# Mutating a minibinder against a phage integrase family recombinase

The target is a site-specific recombinase of the phage integrase family, from Erysipelotrichales.

Target sequence: MKTKKFKEISNEWIELKKLSVKYPTIAKYRVVIDTQLAHQFNDYTMEQFNEDIIIAYFNKLSTKENYANSTLLSIRYVLRAIINYSHQKYKTNNCSFELIKIAKKQRQINTLSNSQKINLSNYCFNNFQPISIAVAISLYTGLRIGEICALKWEDINFEDNYIYVYKTVERLKSKEDTGNKTALMILNPKTSSSKRIVPIPLFLNEFLVNYKSRYQIEDNNVFIITGNNKIPDPRTTQYRFNKLCKQFDFNTNFHTLRHSYATNCVMNEVDTKSLSEMLGHSNVGTTLNLYVHSSLEFKKKQINKISRL

Starting minibinder: MSEEDLLFEQIFSTIAQDYIKEYIDLKEELKRAKSKKKKEEVQEVIDIAEASMSNLIEDYNEFKKRR

Backbone model:
Amino acid sequence: MKTKKFKEISNEWIELKKLSVKYPTIAKYRVVIDTQLAHQFNDYTMEQFNEDIIIAYFNKLSTKENYANSTLLSIRYVLRAIINYSHQKYKTNNCSFELIKIAKKQRQINTLSNSQKINLSNYCFNNFQPISIAVAISLYTGLRIGEICALKWEDINFEDNYIYVYKTVERLKSKEDTGNKTALMILNPKTSSSKRIVPIPLFLNEFLVNYKSRYQIEDNNVFIITGNNKIPDPRTTQYRFNKLCKQFDFNTNFHTLRHSYATNCVMNEVDTKSLSEMLGHSNVGTTLNLYVHSSLEFKKKQINKISRL
Amino acid sequence: MSEEDLLFEQIFSTIAQDYIKEYIDLKEELKRAKSKKKKEEVQEVIDIAEASMSNLIEDYNEFKKRR
């Protein structure tokens, strides 16, 4: 058993991690060590650590400091890694962190289950209000909230059961220098792949006809969501959706409807090209794709080197 | 890489872009909020968006494994 102090071991650990992680991550670990852990533990020997000390420390952080949960997660990770490193190398005490529970702000992780989709859909089809139309369209066509807000009645072909999608509503900074003022604007998509015809199911077509009739809308050059020439605000629609979801004891984002549509199509083996076109894929903004794609292609090349044994 | 693999990536990337744009806009809205009530309302929507983005990534990874 060696009498190693936390300060010495934390320095050893950080030097080892430099071999396996990039500089920004190392800098983050150094900040955690120097600003949170050092004051408490630099003079501790690694043999002094036990569950009670760790629990007391995190209780102190949780109750007396106003740290974000992401910061608490970082502190837990670094402290655990240092203790584990010392245990493996010097056979010092190892400590369980299982009783240190740090909740992320994702208490309601559930997306739409099938029963929730059915209940939400039934409610919307029986309650004629602007949020009901927005939900029904997104759930059964996958349109974006801004595209739905930009829809006018003239964009729906009731005879052939489709919606022509070629506009979106965005809130942009005003050209006039009035501080942080913004304005709603109707924008055309930059790419031709975002302009598209999206078929609608017969039941959605019938719902839209009934809604139009209920509100006695005779001018097809008005927005569907507002029933007039006032540009619908996607933020207002999103907040109305959040309120509706609380009635059904769940919380989710409006884009989850579009996500649910895409997932359902994938699970039912809808033609991938058709689905991509109906969703209006972008030529740009493959951020998720860039991070994952390079790693996936590398792994594919490695696997292709292996024959079946 | 096949055309089918590229189209699959585009489907989920398109949805992810929608979440990311909204998330950025919500962060700006939070900065502009002046009352405690408004800040809490915007923060709740931000938390929901973060959870929804995590679920999108989980579904993407699950479906990618099936391919």

All structures and outcomes here are computed predictions, and none has been measured in an experiment.

## The binder's two helices around target His255 and His259

The first candidate mutates binder Asp18 to Ser and is expected to reduce affinity. In the starting design, which serves as the template, Asp18 on helix 1 forms salt bridges with target Arg144 and Arg258 and rests against target His255. With serine, no reliable binding arrangement is predicted. A short, neutral side chain probably cannot replace a carboxylate that pairs with both arginines, so Asp18 stays.

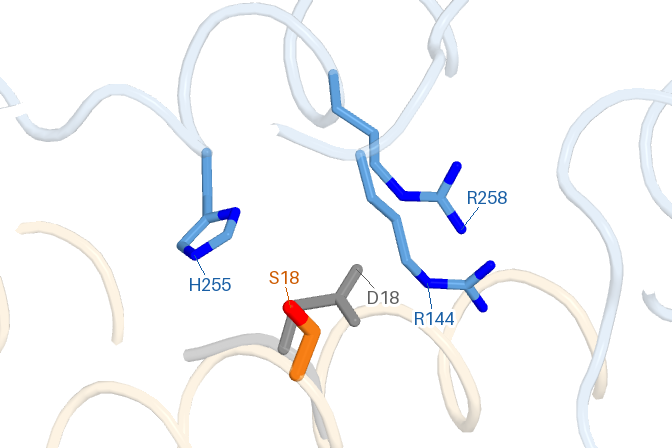
Binder Asp18 to Ser, overlaid on the template's pose near target Arg144, His255 and Arg258, with the old side chain gray, the new one orange and target residues blue. Each close-up shows one of several predicted models, with close polar atoms joined by dashes; the discussion ignores those that don't recur across predictions.

Changing binder Ala51 to Glu leaves predicted affinity about the same. The alanine, on helix 2, has no consistent partner, whereas glutamate reaches target Asn110 and forms a hydrogen bond. That bond may only repay the cost of taking the polar groups out of water. The template keeps alanine.

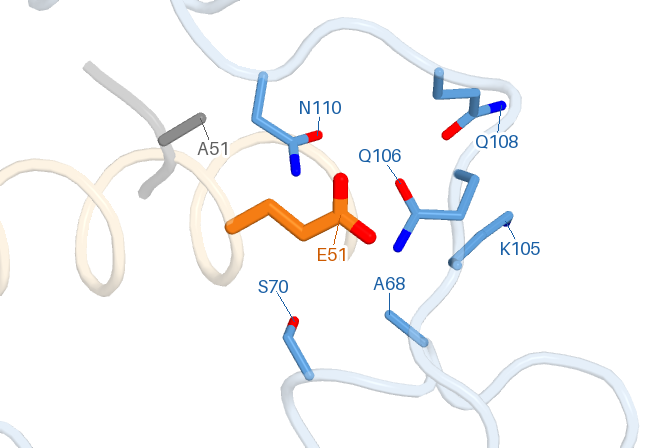
Binder Ala51 to Glu, with target Gln106, Gln108 and Asn110 among the surrounding residues.

Binder Leu56 to Thr, also on helix 2, is expected to reduce affinity. Leucine lies against target His259, and the threonine candidate cannot be placed on the target with confidence. Being shorter and more polar, threonine likely covers the histidine ring less well. Leu56 is retained.

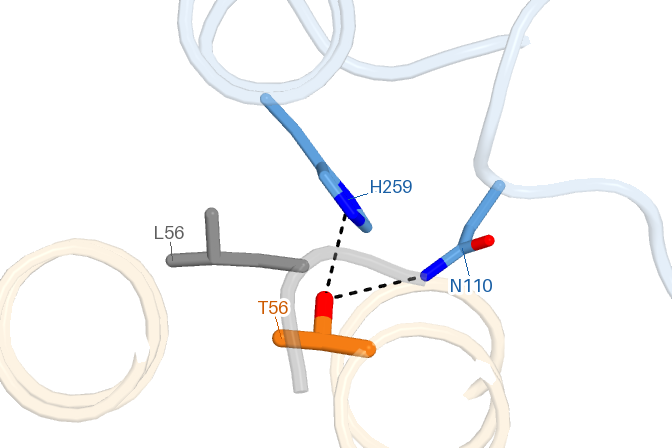
Binder Leu56 to Thr beside target Asn110 and His259.

The next candidate combines binder Ile11 to Asn with Ser54 to Tyr, and its expected affinity falls. Ile11, on helix 1, sits against target Leu275, Ser276 and Leu279, while Ser54, on helix 2, makes no lasting contact. The double mutant has no dependable modelled complex. Placing a polar amide against leucines is a plausible cause, although the bulky tyrosine cannot be excluded. Neither mutation is kept.

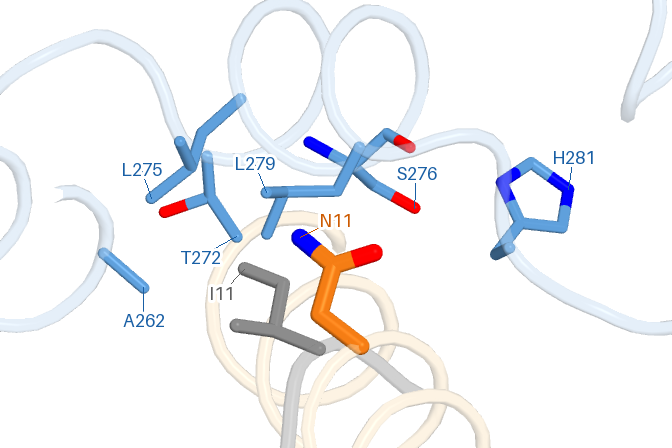
Binder Ile11 to Asn, overlaid on the template's pose near target Leu275, Ser276 and Leu279.

Mutating binder Glu22 to Arg is expected to reduce affinity. This helix 1 glutamate forms a salt bridge with target Arg235, hydrogen-bonds to target Asn253 and touches target His255. With arginine, the binder's placement becomes uncertain, presumably because a longer, positive side chain now faces another positive charge. The template is unchanged.

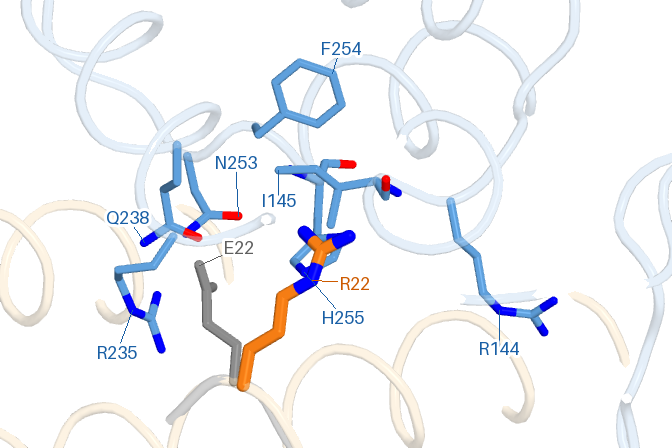
Binder Glu22 to Arg, overlaid on the template's pose near target Arg235, Asn253 and His255.

Together, binder Glu4 to Leu and Ile48 to Asn are expected to have little effect on affinity. Near the start of helix 1, leucine gives up the glutamate's hydrogen bond to target Thr272 and only grazes that residue. On helix 2, Asn48 preserves the isoleucine's packing against the target loop from Asn251 to Asn253, adding hydrogen bonds to target Asn242 and the Thr252 backbone. The binder shifts, so that its Thr14 bonds to target His281 and its Ile11 leaves target Leu279. Gains and losses may cancel, and neither mutation is carried forward.

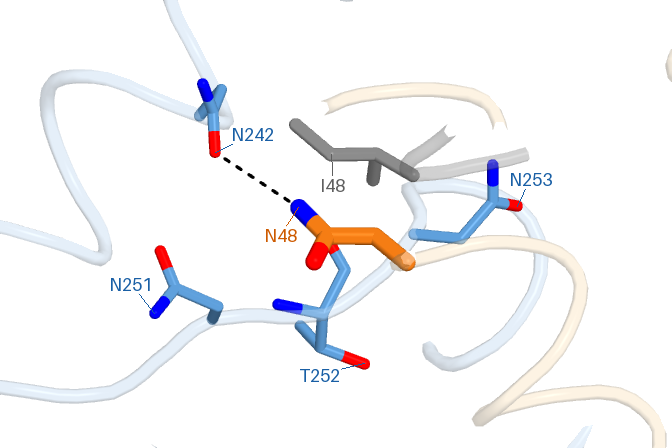
Binder Ile48 to Asn with target Asn242, Asn251, Thr252 and Asn253.

## The target helices from Arg258 to Ser276

Binder Ile15 to Leu is expected to enhance affinity. From helix 1, isoleucine contacts target His259, while leucine also reaches target Arg258 and Ala262. The binder settles differently, bringing its Leu7 against target Thr272. The two side chains are equal in size, so the benefit probably comes from shape: branching farther from the backbone may fit this target helix better. This candidate becomes the template.

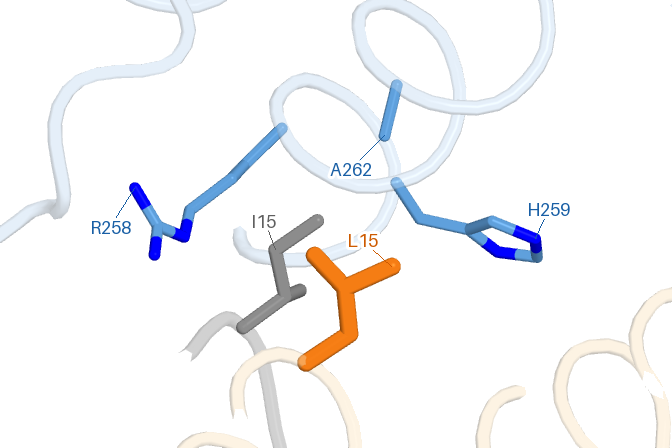
Binder Ile15 to Leu against target Arg258, His259 and Ala262.

With binder Phe63 to Leu, a large enhancement of affinity is expected. Near the end of helix 2, phenylalanine lies on target Thr263, Val266 and Met267, and leucine retains Thr263 and Val266. The contacts alone do not explain so large a gain, though a smaller, more flexible hydrophobic group may sit here more comfortably than a rigid ring. Leu63 joins Leu15 in the template.

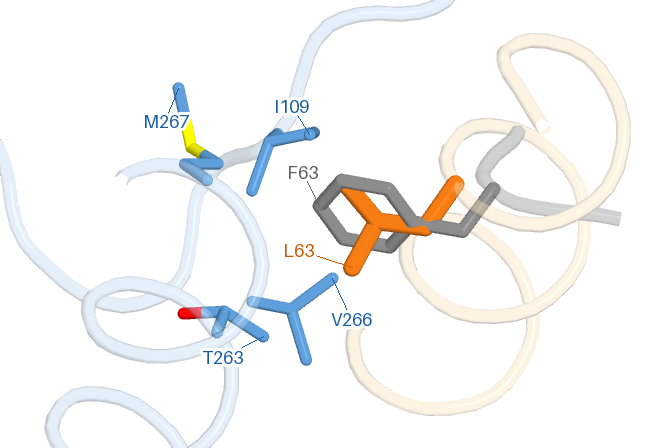
Binder Phe63 to Leu, with the earlier binder overlaid on the new pose, near target Thr263, Val266 and Met267.

The candidate carrying binder Leu7 to Gly is expected to enhance affinity. Leucine, on helix 1, leans on target Lys273, whereas glycine only brushes target Thr272 and Ser276. Nearby, binder Phe8 now meets target Val266, and binder Glu4 gains a backbone hydrogen bond with target Thr272, although it also approaches the like-charged target Asp271. Some packing farther along the helix is lost. Removing the side chain may let this end of the helix settle closer, outweighing glycine's usual cost to helix stability. Gly7 is carried forward.

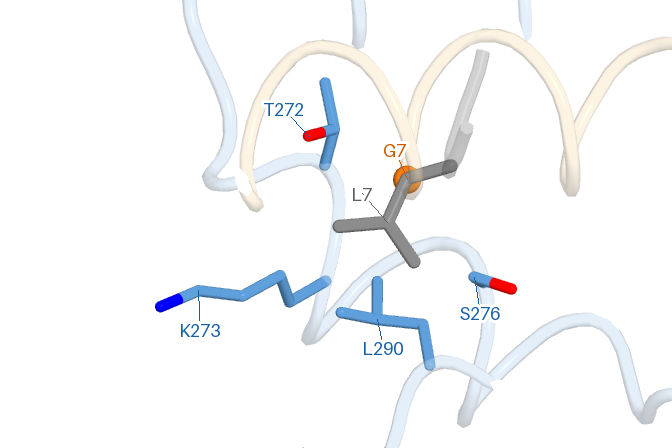
Binder Leu7 to Gly beside target Thr272, Lys273 and Ser276.

## The flanks near target Pro24 and Thr111

Binder Phe12 to Ile is expected to reduce affinity sharply. The helix 1 phenylalanine makes only glancing contact with target Pro24, while isoleucine packs against it. Helix 1 gains other contacts too, but on helix 2, binder Tyr60 loses target Pro24 and binder Glu50 loses its hydrogen bond to target Thr71. These exchanges do not readily account for the size of the drop. The ring may help position the binder's own helices, and the template retains it.

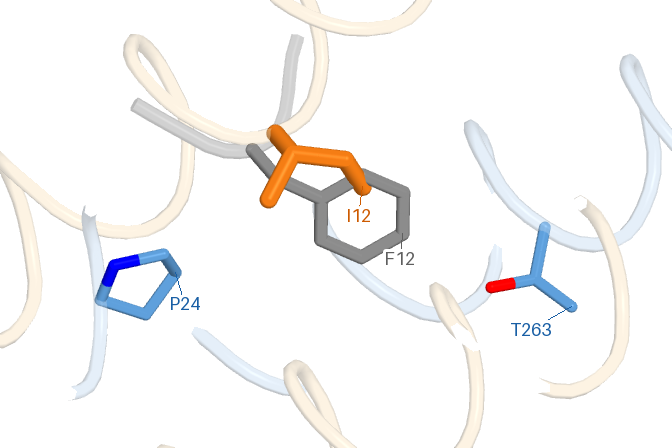
Binder Phe12 to Ile with target Pro24 and Thr263.

No appreciable change in affinity is predicted for binder Asn55 to Thr. Asparagine, on helix 2, touches target Asn110 and Thr111 and hydrogen-bonds to the latter. Threonine keeps only the packing against Thr111, while binder Tyr19 regains contact with target Asn253. The hydrogen bond appears dispensable, but the mutation is not adopted.

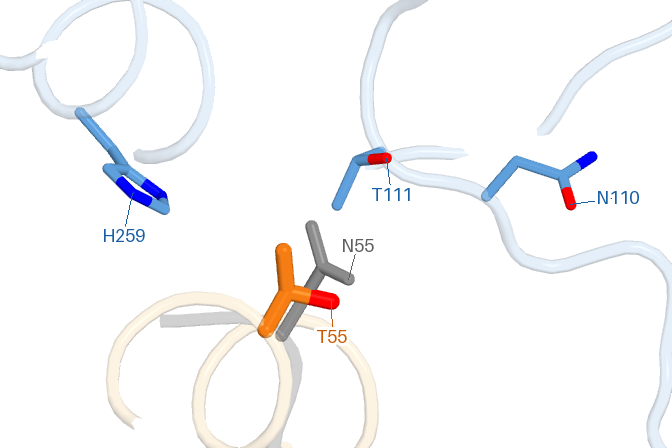
Binder Asn55 to Thr near target Asn110, Thr111 and His259.

## The surfaces around target Arg235 and Lys28

Pairing binder Leu26 to Val with Arg32 to Lys, both on helix 1, is expected to leave affinity much as it is. Valine loses the leucine's contact with target Arg235, and lysine loses the arginine's faint contact with target Thr182. As the binder shifts, its Glu44 gains a hydrogen bond to target Asn251, while its Ser13 and Gln17 leave target Tyr23. Such rearrangements may offset one another. The template takes neither mutation.

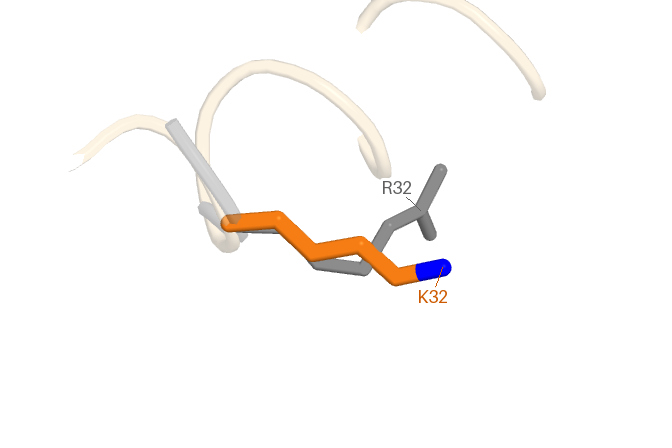
Binder Arg32 to Lys, with the earlier binder overlaid on the new pose and no target residue close enough to draw.

Predicted affinity holds about level on changing binder Glu29 to Trp. The helix 1 glutamate forms a salt bridge with target Arg235, and tryptophan packs against that arginine instead. Aromatic rings can interact favorably with arginine, so one attraction may substitute for another. Glu29 remains.

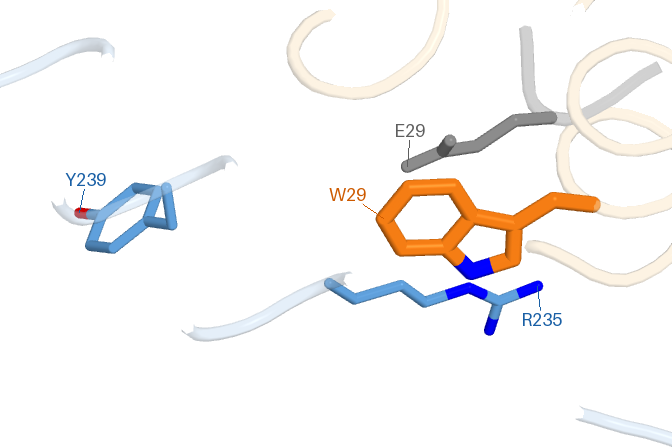
Binder Glu29 to Trp beside target Arg235 and Tyr239.

Binder Ile57 to Tyr is expected to be roughly neutral for affinity. From helix 2, isoleucine touches target Pro24, whereas the longer tyrosine lies against target Thr25 and Lys28. The contact seems to move without improving, and the template keeps isoleucine.

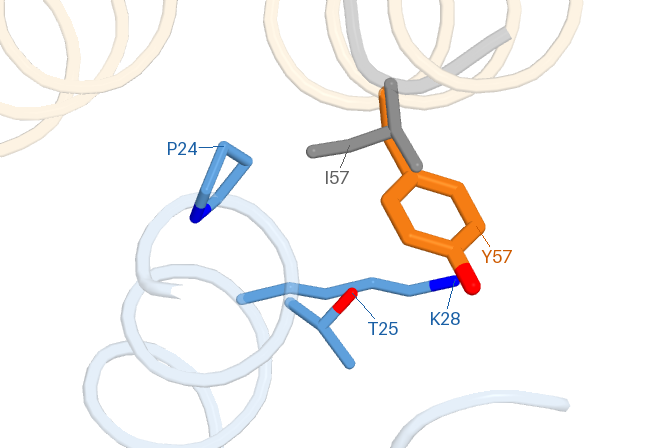
Binder Ile57 to Tyr with target Pro24, Thr25 and Lys28.

A candidate combining binder Tyr19 to Gln and Glu22 to Asp is expected to enhance affinity. Both helix 1 positions contact target His255 before and after. In the current template, Glu22 hydrogen-bonds to target Gln238 and Asn253 but no longer pairs with target Arg235. Asp22 restores that salt bridge, keeps the Gln238 bond and adds one to His255, while binder Ser52 takes over the bond to Asn253. The shorter acid may suit this polar site better, but the contribution of Gln19 cannot be separated from it. Both mutations enter the template.

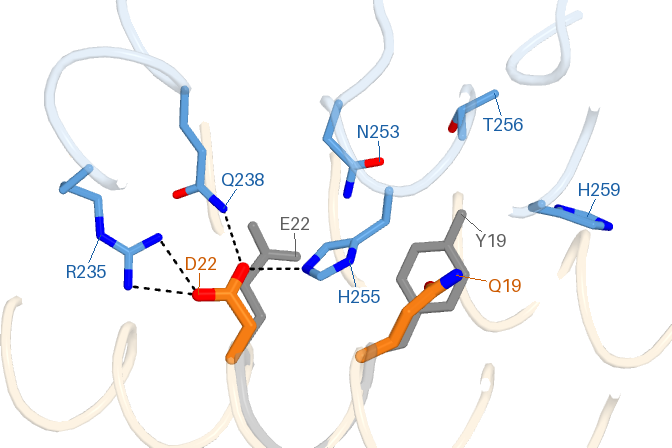
Binder Tyr19 to Gln and Glu22 to Asp near target Arg235, Gln238, Asn253 and His255.

## The whole interface

The best design of the series carries Gly7, Leu15, Gln19, Asp22 and Leu63. Its interface is modelled with confidence, and its affinity is expected to be far higher than that of the starting design.

Final minibinder: MSEEDLGFEQIFSTLAQDQIKDYIDLKEELKRAKSKKKKEEVQEVIDIAEASMSNLIEDYNELKKRR

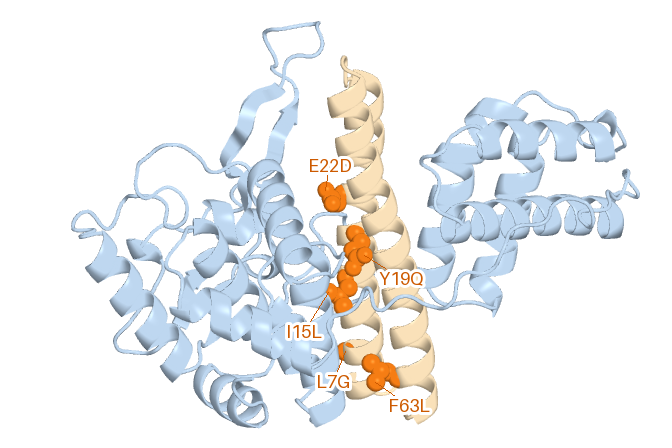
The final complex, with the target pale blue, the binder pale orange and the side chains that differ from the start as orange spheres.

The predictions favor a binder that meets the target's arginines with acids: Asp18 for target Arg144 and Arg258, and Asp22, accompanied by Gln19, for target Arg235 and His255. They also favor aliphatic packing along the target's helices, with binder Leu15 and Leu56 against target His259 and binder Leu63 near target Met267, which it touches in the final model. Binder Ile11 probably serves the same purpose at target Leu275 and Leu279, though it is changed only alongside another residue. Glycine is preferred to leucine at binder position 7, and phenylalanine is strongly preferred to isoleucine at position 12 despite its slight contact with the target.

In the binder, the predictions argue against serine at 18, arginine at 22, threonine at 56 and phenylalanine at 63. The mutations tried at positions 29, 51, 55 and 57 alter contacts with little predicted effect. Against this target, modelled affinity appears to depend more on matching charge and side-chain shape at a few sites than on adding contacts.